The target is bacterial thioredoxin.

Target sequence: MVQLTRENFDEEVTEAVGRVLVDFWGPGCGPCRVMESVLEAVAARHPEVKVAQLDVAEHPDIAWAFRIVSVPTLLLFRDGVPVGEIVGAVPASRVEKLLAAA

Starting nanobody, numbered sequentially along the chain: QVQLQESGGGLVQAGGSLRLSCAVSGSSIDILTADWYRQAPGKQRELVASLELLGRTNYADSVKGRFTITRDNAKNTVYLQMNSLKPEDTAVYYCHAFVLIRGRRRRTYHYWGQGTQVTVSS

Modelled complex:
């Protein structure tokens, strides 16, 4: 999965054509580890969707910009615009449903 | 270039209403999030209301039920309707927006307005 930073966010997310699924996570977050495993499985099933991660402790400015108030939070982007959101750890089927609706 | 222009501030008696506007100038833009902050003399700037991603809104406890943030996408304008105003609401109110600009390459930027004074007399 792509690791997002201030330096690559525009290239990997803002300018990307199509869908990007971004996992906002933080250190010391048990549910975030659960979601990482879920997302690894989802990424394997959906090679057409870019799956990326952002550490909110390392990049609080990006997290604030997108109003991330808790972790884990998934944002689904299409052509640089958020189009879907899941707050909290969820099973893969919920992530699949988010992808299907967008 | 993108600029934020606040308007609608002024003097109002307690119990009254004001509507603040924040016009975001520019073409080929999307407002991703927007906020209203306020700062009273000698205090830190505080978040008052947010227009969050996907249309969710959030409010400071002190204004819940009295203030409403909305937007008009056709005008690229964000509003703060302030009802049942109290002297404690006296402050300079600032608009902030996180904006996607669709130029040759898509980019996001943060913009702040210059602020508008709201004064609520008792």
């Amino acid at each position: 999965m792509v690791q997002l930073t201030r330096e690559n966010f525009d290239e990997e997310v803002t300018e990307a054509v199509g869908r990007v699924l971004v996992d906002f996570w933080g250190p010391g977050c048990g549910p975030c580890r659960v979601m990482e495993s879920v997302l690894e499985a989802v990424a394997a099933r959906h090679p057409e969707v870019k799956v990326a991660q952002l550490d909110v402790a390392e990049h609080p400015d990006i997290a604030w910009a997108f109003r991330i108030v808790s972790v884990p939070t998934l944002l689904l982007f299409r052509d640089g615009v958020p189009v879907g959101e899941i707050v909290g750890a969820v099973p893969a089927s919920r992530v699949e449903k988010l992808l299907a609706a967008a | 270039q993108v600029q934020l222009q606040e308007s609608g501030g002024g003097l109002v008696q307690a119990g009254g209403s004001l509507r603040l506007s924040c016009a975001v100038s520019g073409s080929s833009i999307d407002i991703l999030t927007a906020d209203w902050y306020r700062q009273a003399p000698g205090k830190q700037r505080e978040l008052v209301a947010s227009l969050e991603l996907l249309g969710r809104t959030n409010y400071a406890d002190s204004v819940k039920g009295r203030f409403t943030i909305t937007r008009d996408n056709a005008k690229n304008t964000v509003y703060l309707q302030m009802n049942s105003l109290k002297p404690e609401d006296t402050a300079v109110y600032y608009c902030h927006a996180f904006v996607l600009i669709r130029g040759r390459r898509r980019r996001t930027y943060h913009y702040w307005g210059q602020g508008t004074q709201v004064t609520v007399s008792s």

Every structure and binding outcome here comes from computation, not from experiment.

## Candidate 1

Does L32I/L54D improve or worsen binding relative to the starting nanobody, the initial baseline?

Prediction: It worsens it greatly. In the baseline, Leu32 in CDR1 rests on the target's Pro82, and Leu54 in CDR2 lies along target strand residues Val83, Gly84 and Glu85. The candidate has no reliable placement. Aspartate may be unwelcome beside acidic Glu85, though the change at 32 could also contribute.

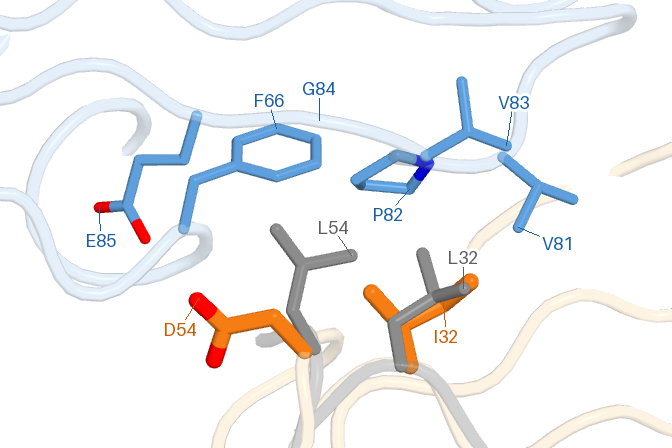
L32I/L54D overlaid on the baseline near target Pro82 to Glu85, with old side chains gray, new ones orange and target residues blue. Throughout, dashed lines are the polar contacts of just the one model drawn; only those that persist from model to model count as bonds in the text.

## Candidate 2

What consequence does T33Q/L54F have for binding?

Prediction: Binding becomes much weaker, with no dependable bound structure. The binder's Thr33, in CDR1, normally hydrogen-bonds to and packs against the target's Arg67. Both replacements are larger than the originals, so crowding at Arg67 or along the strand is plausible.

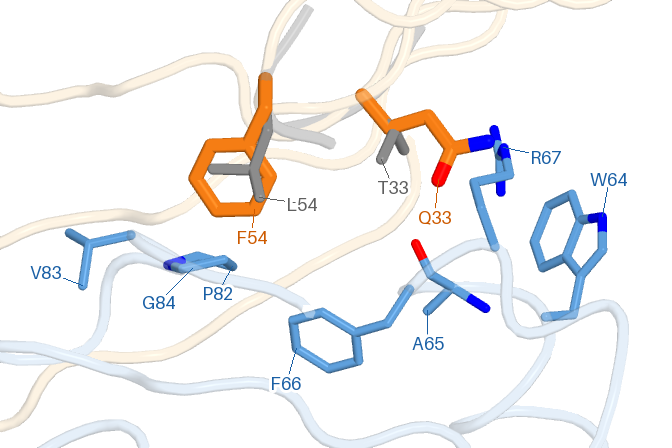
T33Q/L54F overlaid on the baseline near target Arg67, Val83 and Gly84.

## Candidate 3

Does T33D/T108N bind less well than the baseline?

Prediction: Yes, far less well. Aspartate at 33 might seem a natural partner for the target's Arg67, but the binder's Asp35 already forms that salt bridge, and another acid may be costly to bury. Thr108 in CDR3 only grazes target Asp10 and Thr14. The candidate's position is too uncertain to show what either replacement does.

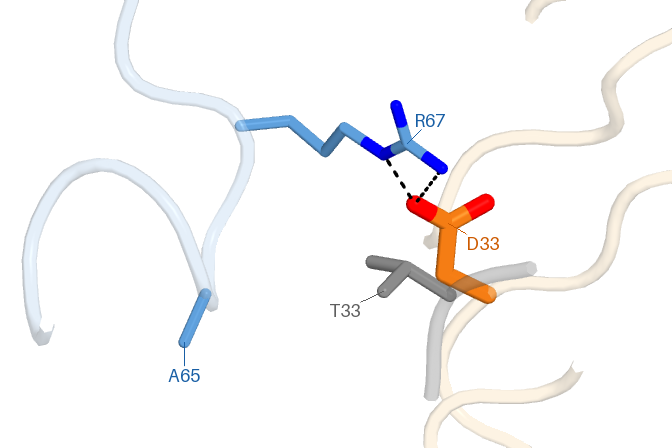
T33D beside target Ala65 and Arg67.

## Candidate 4

Good or bad for binding: T33V/T108L?

Prediction: Good. The binder's Val33, similar in shape to threonine, gives up the hydrogen bond to target Arg67 but keeps the packing. Leu108 turns a marginal contact into packing against target Phe9, Thr14 and Phe66. Covering this largely hydrophobic patch could explain the gain, although the substitutions are not tested separately. Both carry forward into the new baseline.

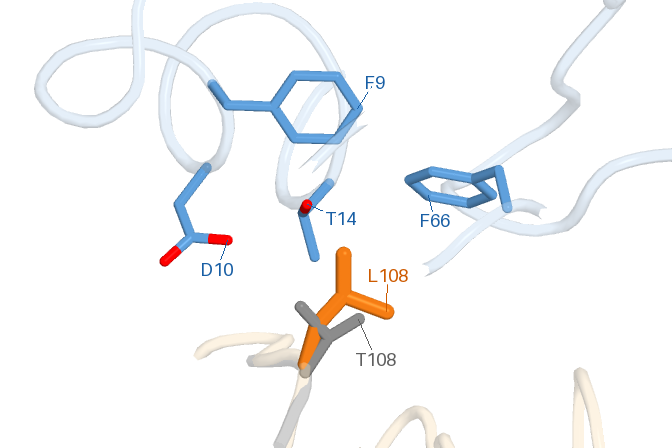
T108L among target Phe9, Asp10, Thr14 and Phe66.

## Candidate 5

If R106K/L108F were made, would binding suffer?

Prediction: Yes, severely, and no convincing complex forms. Arg106 in CDR3 hydrogen-bonds to the target backbone at Thr14, Glu15, Ala16 and Asp79. Lysine keeps the charge but lacks the broad guanidinium group that can reach several carbonyls at once. Phenylalanine may also be too bulky for the space Leu108 fills.

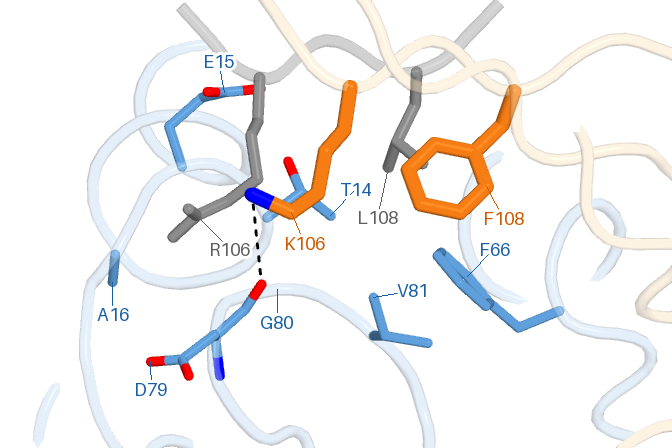
R106K/L108F near target Thr14, Glu15, Ala16, Phe66 and Asp79.

## Candidate 6

Is binding preserved, improved or reduced following L100P/H110P?

Prediction: Sharply reduced. In the baseline's CDR3, Leu100 touches the target's Gly80, and His110 lies against target Trp64 and Ala65. Proline restricts the backbone and removes its amide hydrogen, so two of them may distort the loop. The candidate cannot be placed with confidence.

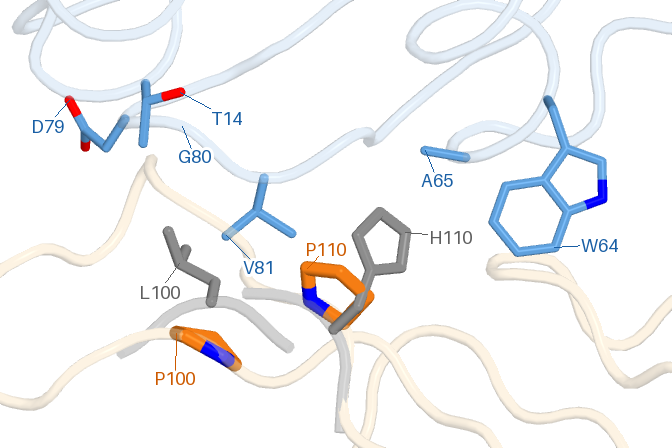
L100P/H110P overlaid on the baseline near target Gly80, Trp64 and Ala65.

## Candidate 7

Does L53R/R102F improve or worsen binding?

Prediction: It worsens it greatly, leaving the binding arrangement unresolved. Leu53 in CDR2 sits in a hydrophobic cluster of target Phe66, Leu75 and Pro82, where a long, charged arginine would probably fit poorly. Arg102 in CDR3 only brushes target Asp79 and Val81, so its contacts say little about its share of the loss.

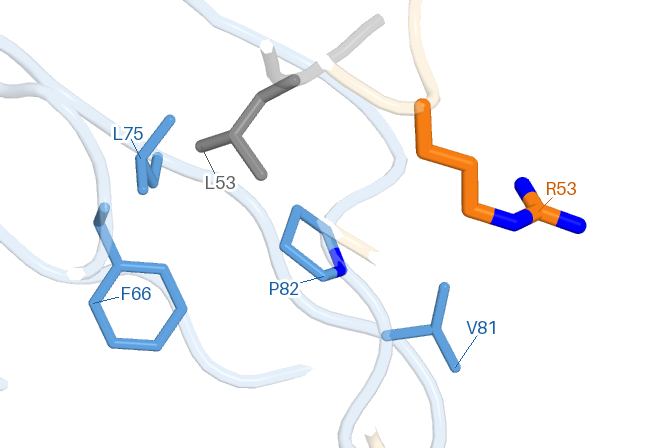
L53R overlaid on the baseline near target Phe66, Leu75 and Pro82.

## Candidate 8

What consequence does E52I/L100I have for binding?

Prediction: Binding becomes much weaker, and no trustworthy structure emerges. Glu52 in CDR2 packs against the target's Arg67, so isoleucine removes a negative charge from beside a positive one. At binder position 100, branching closer to the backbone may disturb the fit against target Gly80. Either could be responsible.

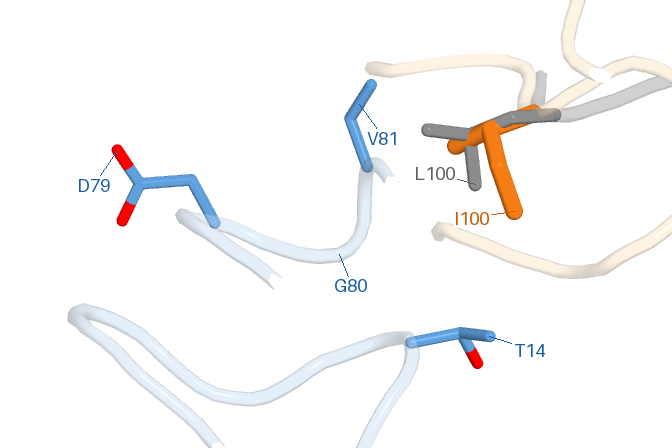
L100I near target Asp79, Gly80 and Val81.

## Candidate 9

Does R105G/L108T bind less well than the baseline?

Prediction: Yes, less well. Arg105 in CDR3 packs against the target's Glu15, whereas glycine makes no lasting contact. Returning to Thr108 trades packing on target Phe9, Thr14 and Phe66 for a light touch on Asp10 and Thr14. The binder's unchanged Arg107 also loses its salt bridge to target Asp10, suggesting that the effects spread along the loop.

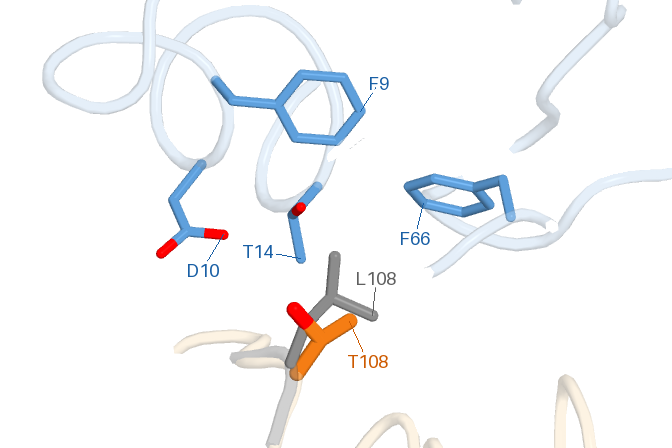
L108T among target Phe9, Asp10, Thr14 and Phe66.

## Candidate 10

Good or bad for binding: L54I/R106N?

Prediction: Very bad, with no settled position on the target. Asparagine is uncharged and probably too short to reproduce the hydrogen bonds from the binder's Arg106 to the target backbone. Isoleucine keeps position 54 hydrophobic but changes its shape against target Val83 to Glu85, so it may share the blame.

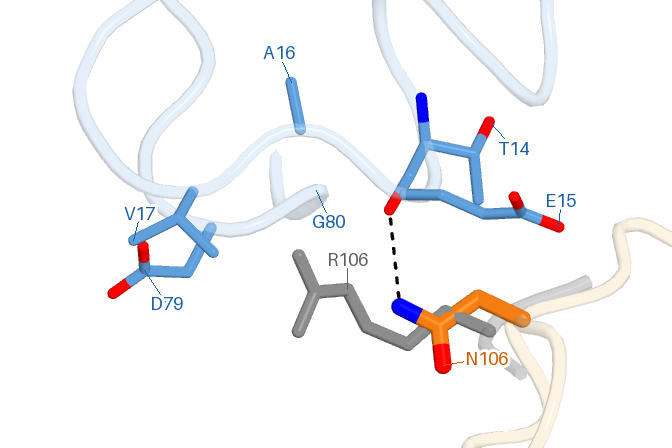
R106N near target Thr14, Glu15, Ala16 and Asp79.

## Candidate 11

If L53F/L54D were made, would binding suffer?

Prediction: Yes, severely, and the nanobody docks differently. Its Phe53 meets target Pro60, Asp61 and Trp64 instead of the Phe66, Leu75 and Pro82 that leucine contacts. Asp54 has no stable partner, so the packing along the target strand is gone. The original site seems not to accommodate this pairing of a large ring and an acid.

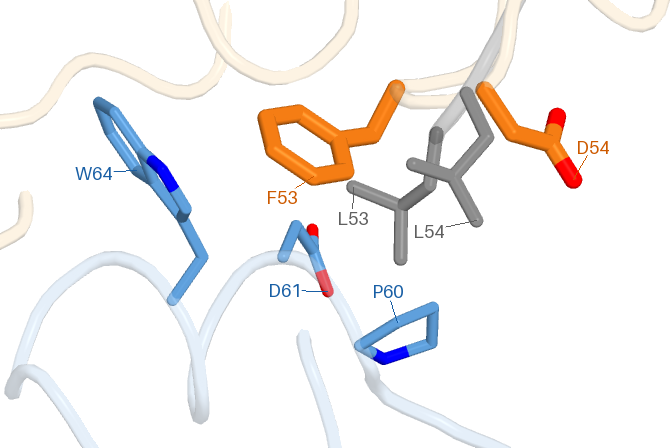
L53F/L54D, with the two binders superimposed, near target Pro60, Asp61 and Trp64.

## Candidate 12

Is binding preserved, improved or reduced following L32Y/R102Y?

Prediction: Sharply reduced. Tyrosine may be too large where the binder's Leu32 meets target Pro82, while replacing Arg102 removes a positive charge near target Asp79. With no reliable structure for the candidate, neither explanation can be singled out.

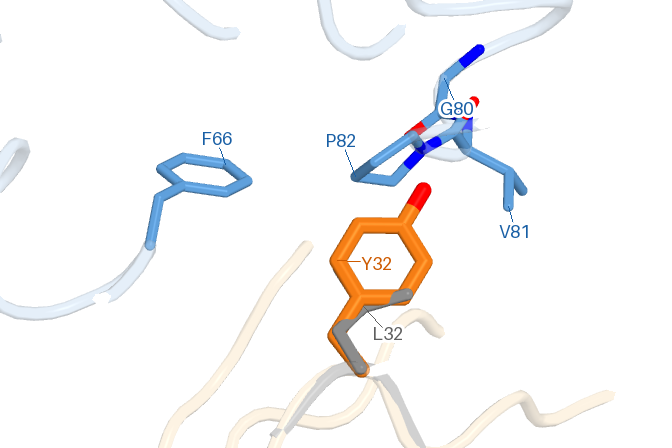
L32Y overlaid on the baseline near target Val81 and Pro82.

## Candidate 13

Does R56Y/H110K improve or worsen binding?

Prediction: It worsens it greatly, and the docking becomes uncertain. Arg56 in CDR2 forms a salt bridge with the target's Glu85, which neutral tyrosine cannot reproduce. Lysine at binder position 110 replaces a flat ring with a flexible, charged chain, probably a poorer match for target Trp64 and Ala65.

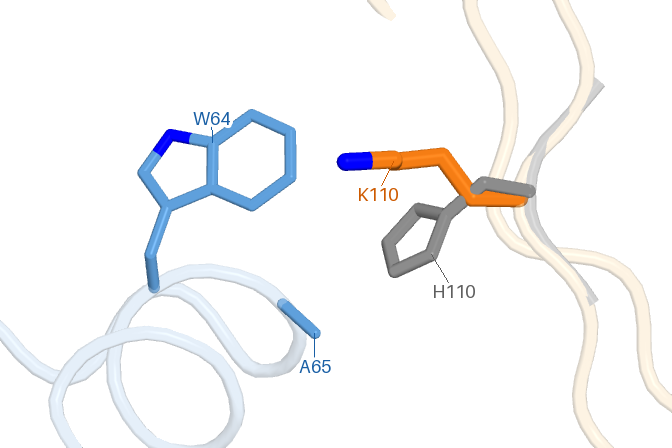
H110K overlaid on the baseline near target Trp64 and Ala65.

## Candidate 14

What consequence does D30L/H96D have for binding?

Prediction: Binding becomes much weaker, without a credible bound arrangement. His96, at the base of CDR3, packs against the target's Trp64, and a small, charged aspartate is likely a poor substitute beside that aromatic ring. Asp30 in CDR1 scarcely reaches target Val81, so its contacts offer little explanation.

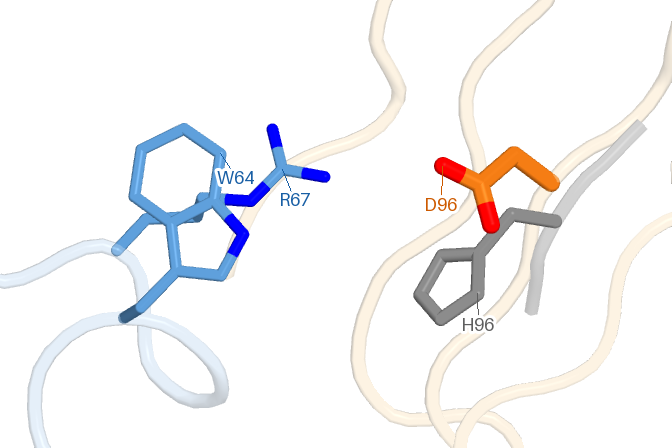
H96D near target Trp64 and Arg67.

## Candidate 15

Does L53I/L108N bind less well than the baseline?

Prediction: No, it binds better. The binder's Ile53 keeps the packing on target Leu75 and Pro82 but no longer packs on Phe66. Asn108 exchanges leucine's hydrophobic contacts for a hydrogen bond to target Thr14. That bond or a better fit at 53 may help, but the contacts alone do not settle why less packing comes out ahead. Asn108 also appears in candidate 3, which points toward Asp33 as the trouble there. Both substitutions join Val33 in the new baseline.

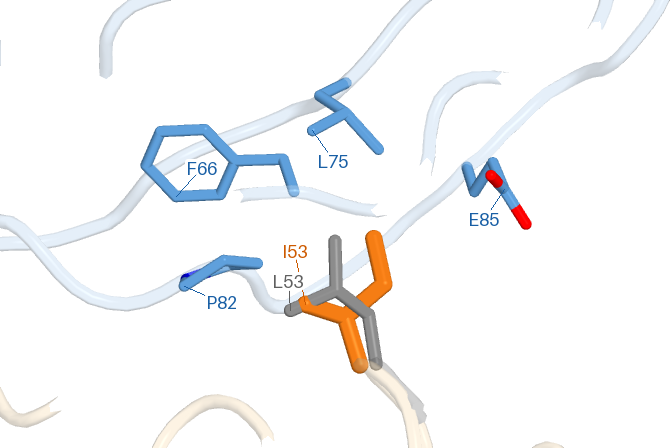
L53I among target Phe66, Leu75, Pro82 and Glu85.

## Candidate 16

Good or bad for binding: I53L/H110P?

Prediction: Very bad, with no dependable placement. Leucine replaces the binder's Ile53 against target Leu75 and Pro82, a site it occupies in earlier baselines. Proline is therefore the likelier cause: it removes the His110 ring from target Trp64 and Ala65, and it also features in the loss seen with candidate 6.

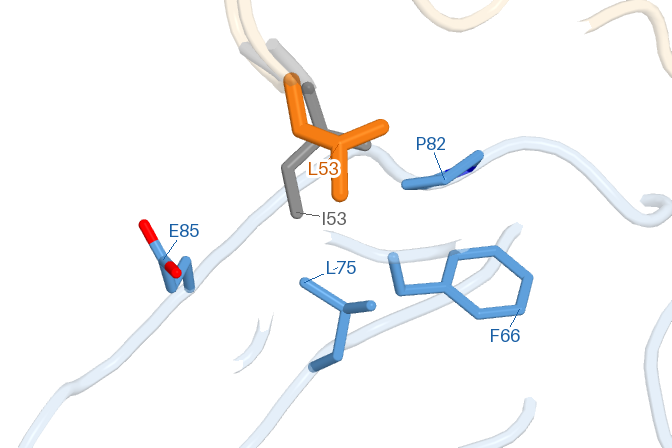
I53L among target Phe66, Leu75, Pro82 and Glu85.

## What thioredoxin wants from a binder

The best design is candidate 15, which carries T33V/L53I/T108N. It has a confidently modelled interface and is predicted to bind far better than the starting nanobody.

Final sequence: QVQLQESGGGLVQAGGSLRLSCAVSGSSIDILVADWYRQAPGKQRELVASLEILGRTNYADSVKGRFTITRDNAKNTVYLQMNSLKPEDTAVYYCHAFVLIRGRRRRNYHYWGQGTQVTVSS

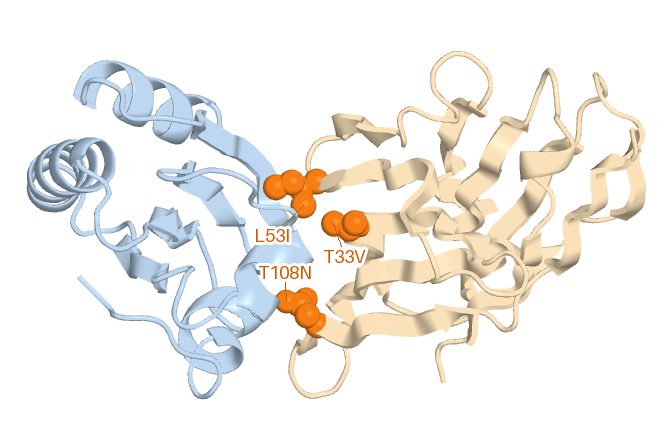
The whole final complex, with the target pale blue, the binder pale orange and side chains that differ from the start as orange spheres.

The predictions favor aliphatic side chains against the target's strands: leucine at binder position 32 on Pro82, isoleucine or leucine at 53 on Leu75 and Pro82, and leucine at 54 along Val83 to Glu85. Around target Arg67, they favor compact valine at 33, accompanied by the binder's Asp35 and Glu52. The rings of binder His96, Phe98 and His110 cover target Trp64 to Phe66.

Arginines carry much of the polar interface. The binder's Arg56 pairs with target Glu85, Arg105 with Glu15, and Arg107 with Asp10 and Glu15, while Arg106 grips the target backbone. Binder position 108 can offer either leucine for packing or, as in the best design, asparagine for a hydrogen bond to target Thr14.

The predictions disfavor proline in CDR3, charges or aromatic rings at 53 and 54, aspartate or glutamine at 33, and replacement of the interface arginines or histidines. Because every candidate changes two positions, these preferences are inferred from pairs and not established for single substitutions.